The target is a protein-tyrosine-phosphatase from Xanthomonadaceae: MTHRLLIVCKGNICRSPMAEAIVRARLLRPGMQVASAGLAAMRGFPIDPKAQAALAAHGYDGSDHIARQATKVLMQQSDLVLAMEQRQVAAVLALCPTLRGRVCMLSHWQDGSDIEDPYGRDQRAFDIAFERIESCIRDWRTKL

The starting binder is a 112-residue nanobody: EVQLVESGGGLVQAGGSLRLSCVASGITISNNAMAWYRQPPGNERDWVATITPKKPFYADSVKGRFTVSRDNAKNTLYLQMNSLEPEDTATYYCWDPRTRIWGQGTLVTVSS

Co-folded model of the target and the binder:
Amino acid sequence: MTHRLLIVCKGNICRSPMAEAIVRARLLRPGMQVASAGLAAMRGFPIDPKAQAALAAHGYDGSDHIARQATKVLMQQSDLVLAMEQRQVAAVLALCPTLRGRVCMLSHWQDGSDIEDPYGRDQRAFDIAFERIESCIRDWRTKL
Amino acid sequence: EVQLVESGGGLVQAGGSLRLSCVASGITISNNAMAWYRQPPGNERDWVATITPKKPFYADSVKGRFTVSRDNAKNTLYLQMNSLEPEDTATYYCWDPRTRIWGQGTLVTVSS
Repeated sequence: MTHRLLIVCKGNICRSPMAEAIVRARLLRPGMQVASAGLAAMRGFPIDPKAQAALAAHGYDGSDHIARQATKVLMQQSDLVLAMEQRQVAAVLALCPTLRGRVCMLSHWQDGSDIEDPYGRDQRAFDIAFERIESCIRDWRTKL
Repeated sequence: EVQLVESGGGLVQAGGSLRLSCVASGITISNNAMAWYRQPPGNERDWVATITPKKPFYADSVKGRFTVSRDNAKNTLYLQMNSLEPEDTATYYCWDPRTRIWGQGTLVTVSS
């Protein structure tokens, strides 16, 4: 049973904040914590407006999110780390080898493919990323 | 045209207080995130505080000493800085995430 879930992406303004908001709304239970962080975070930035628009269109809210760095300490304190891209899984393991077996793709229960970074693209790219993230999270419900 | 103009910087002794202002034009600050960053001499810009529509957030180094706020009627963002330390010496910038526009900055010097 997962008590501390960390979701990572690159900047922590697009993909991982959307994932965090969805998990918080749908999967959170007493004693469970969910957070998100960036491997190259845009520290202090709020959620990207297009990511928030995608969330809001589906009844979620990320407006309290502020980007933070995925530090070694934060990752080591997590029971499970979920990443958007395979290279991010590799980067987490390089930084924290003790996380072996506790870091994997958000898409693990599907095809295990990368969830593409929508940053700098139009609203459609964010909506596609949102739908993929929500779908992946649905499959995590019985695994956390 | 979007402009952010900071003011209120100056020389202050350690333990003192200053209030910085950032007047925005060409955008409204209500219902939007706005942030303060600072650049110490010879160093990179570093995050200080962000105010979102719901609540403020602070870097650990300033938490409890600094307060970010805004006056929507004046379209002005504030940073109240209390218990200033020499390490707070920097040029302070306000920043708008939507347009990615920075102000020109206001220098704060904290002497021992």

The site lies in the target's loops. One stretch, M42 to P46, offers the nonpolar rings of F45 and P46 beside R43 and G44. Another carries acidic D61 and D64, polar S63 and hydrophobic I66, and Y119 completes the surface. Numbering is sequential along each chain, with no antibody scheme applied. All structures and outcomes here are computational predictions, and none has been measured experimentally.

The first round makes F57→I/P97→E/R100→S, with one substitution in CDR2 and two in CDR3. The starting nanobody has no reliable placement on the target, so the old residues have no assignable partners. The variant ranks worse and is dropped. It cannot be placed reliably either, leaving no contacts to explain the difference.

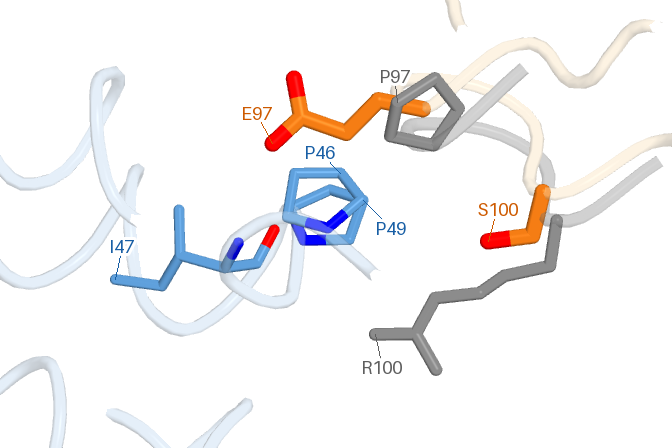
P97→E and R100→S near target P46, I47 and P49, with old side chains in gray, new ones in orange and target residues in blue. Only one of the repeated predictions is pictured each time, with dashes for its possible hydrogen bonds; the text follows the consensus of the predictions, so the two can differ.

Round two tries F57→Y/P97→Q/R100→I on the same unplaced design. This one outperforms the start in silico and becomes the parent. Binder Y57 hydrogen-bonds to the backbone of target D64 and rests against I66. Binder Q97 lies against target P46 and P49 and hydrogen-bonds to the I47 backbone, while binder I100 finds no lasting partner. Tyrosine and glutamine offer hydrogen-bond donors that phenylalanine and proline lack, which may help define the pose.

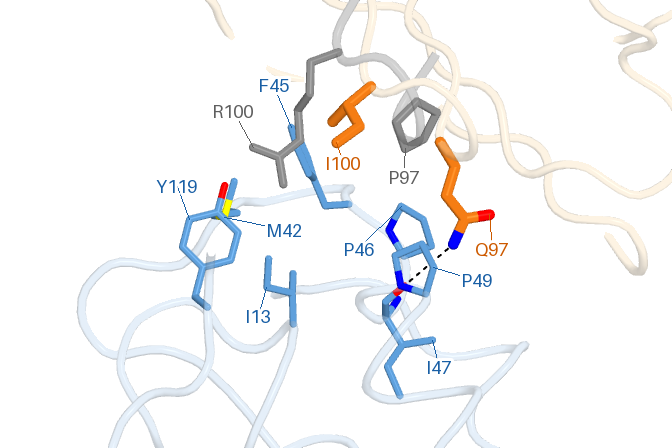
P97→Q and R100→I, with target residues including F45, P46, I47 and P49.

In round three, Y57→F/I100→R removes the hydroxyl from the ring at target D64 and I66 and replaces the idle isoleucine. The pair is predicted to be beneficial and is kept. Binder F57 contacts both target residues, and binder R100 forms a salt bridge with target D48. This parent differs from the start only by P97→Q, so that substitution accounts for the net gain so far.

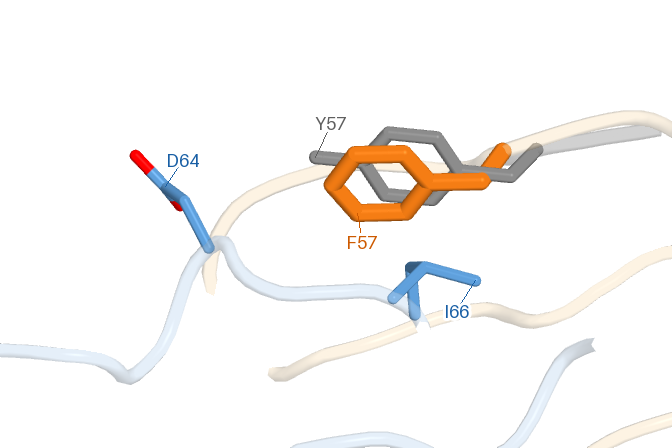
Y57→F beside target D64 and I66.

Round four, F57→G/R100→E, deletes the ring lying on target D64 and I66 and reverses the charge paired with target D48. It ranks better, and both substitutions carry forward. Binder G57 only grazes target I66 and binder E100 has no stable contact, but binder T52 now meets target D64 and I66. CDR2 may settle differently without the ring, though the contacts do not clearly explain the gain.

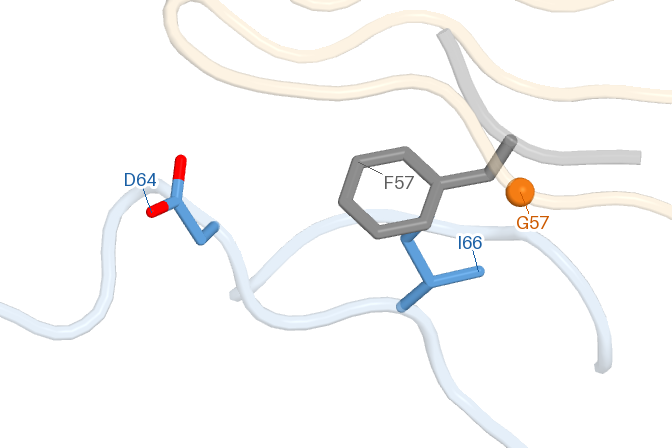
F57→G beside target D64 and I66.

Round five makes T50→S/T52→S/P56→V in CDR2. In the parent, T50 hydrogen-bonds to the backbone of target G44 and leans on I66, T52 touches target D64 and I66, and P56 skims target I66. The variant underperforms badly in silico and loses its defined pose. The threonine methyl groups may supply needed packing, or the proline may hold the loop's shape.

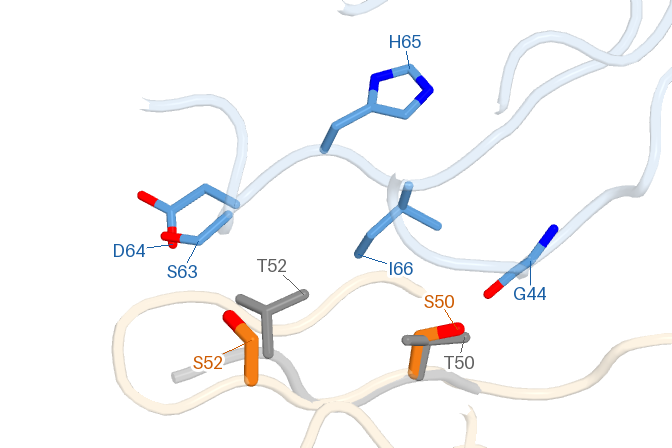
T50→S and T52→S among target G44, S63, D64, H65 and I66.

Round six applies K54→N/K55→H/W95→M to the same parent. Binder K54 forms a salt bridge with target D61 and a backbone hydrogen bond to D64. Both lysines lie against that D64, and binder W95 covers target F45 and P46. The set is predicted to be strongly deleterious, with no dependable placement. Losing positive charge beside the aspartates is a plausible cause, though inseparable here from losing the indole.

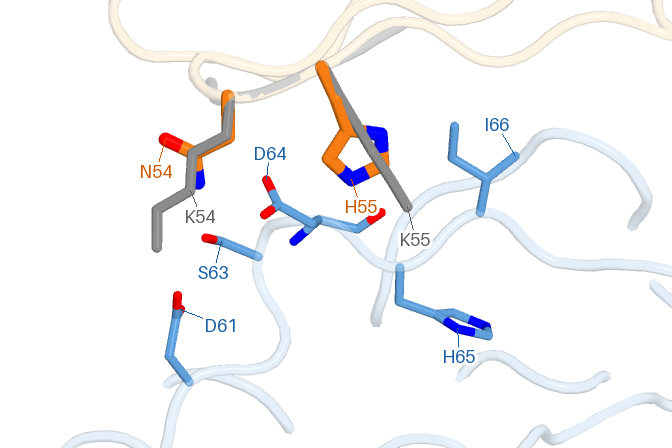
K54→N and K55→H near target D61, S63, D64, H65 and I66.

With T50→S/P53→L/K55→P, round seven alters the threonine bonded to target G44, a proline brushing target S63, and the lysine resting on target D64. It ranks far worse, and no convincing complex emerges. Moving a proline along CDR2 could distort the backbone, and the serine shared with round five is also suspect.

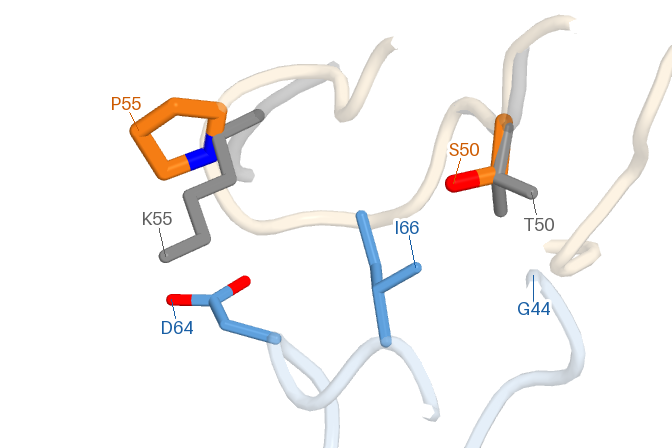
T50→S and K55→P with target G44, D64 and I66.

Round eight tests T50→D/K54→R/P56→V, where the old residues respectively bond to target G44, pair with target D61 and lightly touch target I66. The parent far outperforms it in silico, and the variant's position is unresolved. Arginine keeps the charge, so I would look first to a carboxylate beside hydrophobic target I66, or to the missing proline.

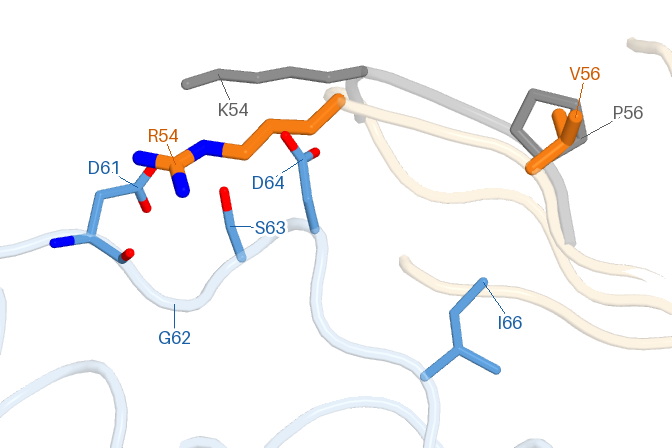
K54→R and P56→V near target D61, G62, S63, D64 and I66.

In round nine, K55→Y/G57→F puts aromatic rings in place of the lysine on target D64 and the glycine at the edge of target I66. The result ranks much worse, leaving the round-four parent in place. No trustworthy pose remains. Since F57 was compatible with a defined pose in round three, tyrosine at 55, or crowding between the rings, seems the likelier problem.

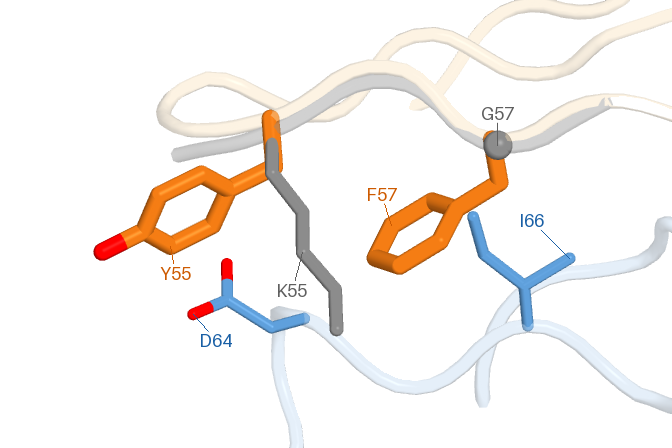
K55→Y and G57→F beside target D64 and I66.

Round ten makes G57→F/W95→L/Q97→I. The glycine scarcely reaches target I66, the tryptophan sits on target F45 and P46, and the glutamine contacts target P46, P49 and the I47 backbone. The combination is predicted to be beneficial and becomes the parent.

The pose shifts. Binder F57 lies on target D64 and I66, binder L95 on target F45, and binder I97 on target F45 and P46. Binder R45 gains a backbone hydrogen bond to target R43, binder K55 a salt bridge with target D64, and binder E100 a contact with target F45. Meanwhile binder Y37, W47 and T52 give up their packing against target F45, R43 and D64, respectively. The aliphatic pair may fit the target's rings better and let the nanobody reseat, but no substitution can be credited alone.

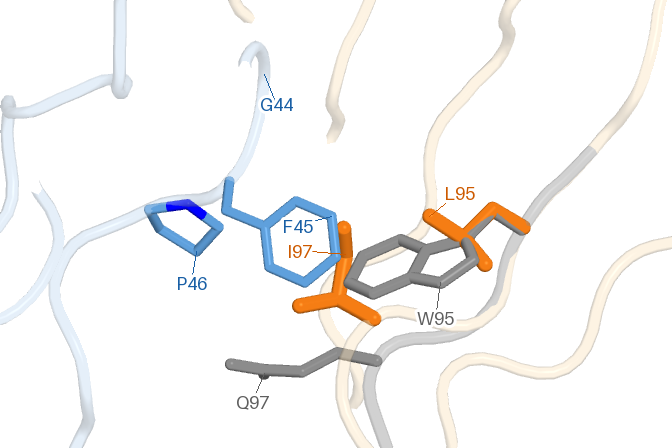
W95→L and Q97→I at target G44, F45 and P46.

Round eleven, T50→R/F57→I/L95→Q, changes the threonine bonded to target G44, the ring over target D64 and I66, and the leucine on target F45. It underperforms the new parent by a wide margin in silico and cannot be placed with confidence. Arginine is probably too long for the threonine's space, and glutamine is a more polar partner for a phenyl ring.

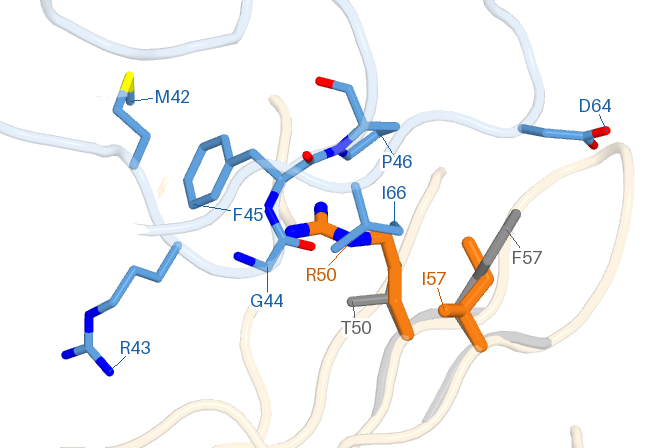
T50→R and F57→I with target M42 through P46, D64 and I66.

In round twelve, T52→V/F57→T replaces a threonine now touching target P46 and the phenylalanine on target D64 and I66. The pair is predicted to be strongly deleterious, with no settled pose. Valine keeps threonine's shape but lacks its hydroxyl, while threonine at 57 offers less nonpolar surface; either could matter.

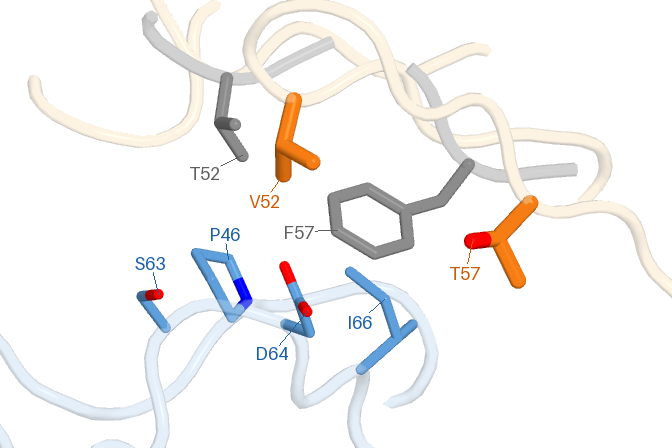
T52→V and F57→T near target P46, S63, D64 and I66.

Round thirteen makes T50→A/K55→G/I97→T, at residues that supply the hydrogen bond to target G44, a salt bridge to target D64, and cover for target F45 and P46. It ranks far below the parent and has no clear placement. The substitutions plausibly weaken the predicted hold on both target loops at once.

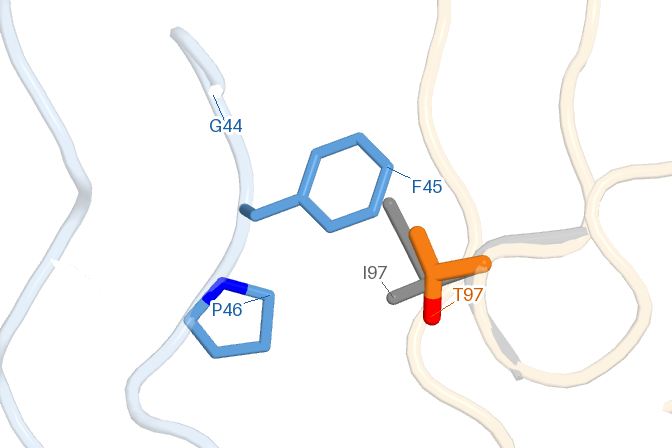
I97→T beside target G44, F45 and P46.

Round fourteen, L95→Y/I97→V, enlarges the residue on target F45 and shortens the one spanning target F45 and P46. In silico it underperforms severely, and the pose becomes uncertain. Tryptophan at 95 was accommodated in the earlier pose, so this suggests a need for matched shapes at the two positions more than a ban on aromatics.

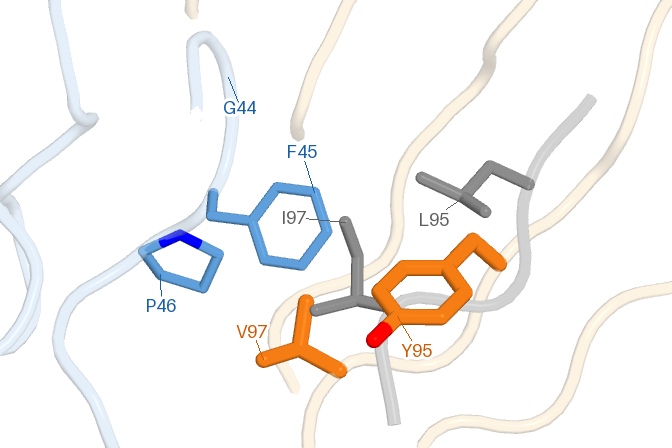
L95→Y and I97→V at target G44, F45 and P46.

Round fifteen tries K55→E/F57→G/L95→I, replacing the lysine paired with target D64, the ring on target D64 and I66, and the leucine against target F45. It ranks far worse, yields no credible pose and is discarded. Glutamate is likely to be repelled by target D64. Glycine at 57 served in an earlier parent, so any cost from it would depend on context.

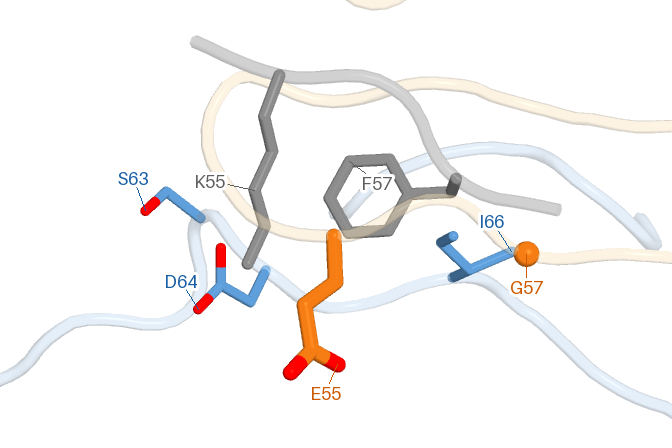
K55→E and F57→G near target S63, D64 and I66.

The best design is the round-ten parent, which carries W95→L/P97→I/R100→E relative to the start, ranks far better than it and has a confidently predicted interface: EVQLVESGGGLVQAGGSLRLSCVASGITISNNAMAWYRQPPGNERDWVATITPKKPFYADSVKGRFTVSRDNAKNTLYLQMNSLEPEDTATYYCLDIRTEIWGQGTLVTVSS

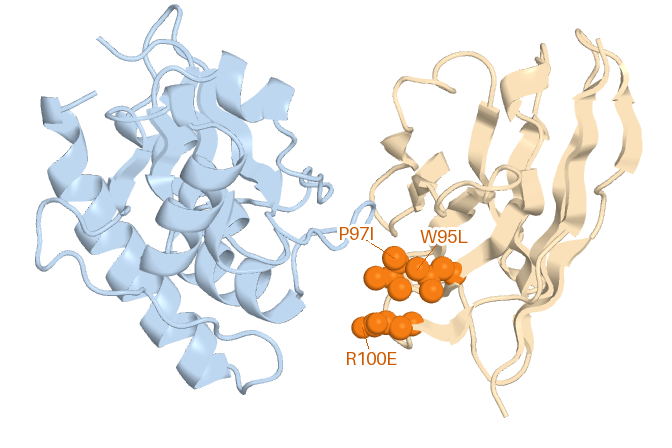
The whole complex, with the target in pale blue, the binder in pale orange and the side chains that differ from the start as orange spheres.

The predictions favor a binder that engages both main target loops. Over target F45 and P46, they favor aliphatic L95 and I97, supported by binder A33, T52 and E100. The neighboring target backbone takes hydrogen bonds, at G44 from binder T50 and at R43 from framework Y37, and the backbone of binder R45 also bonds to target R43. Target I66 suits nonpolar cover from binder W47, T50 and F57, although the ring at 57 is dispensable in the earlier pose. Acidic target D61 and D64 call for positive charge, supplied by binder K54 and K55.

The changes to avoid are removing or reversing that charge, replacing binder T50 or T52, disturbing the CDR2 prolines, and making the L95 and I97 pair more polar or different in shape. Each was tried only alongside other substitutions, so these cautions are inferences, but every variant containing one ranks far worse than its parent.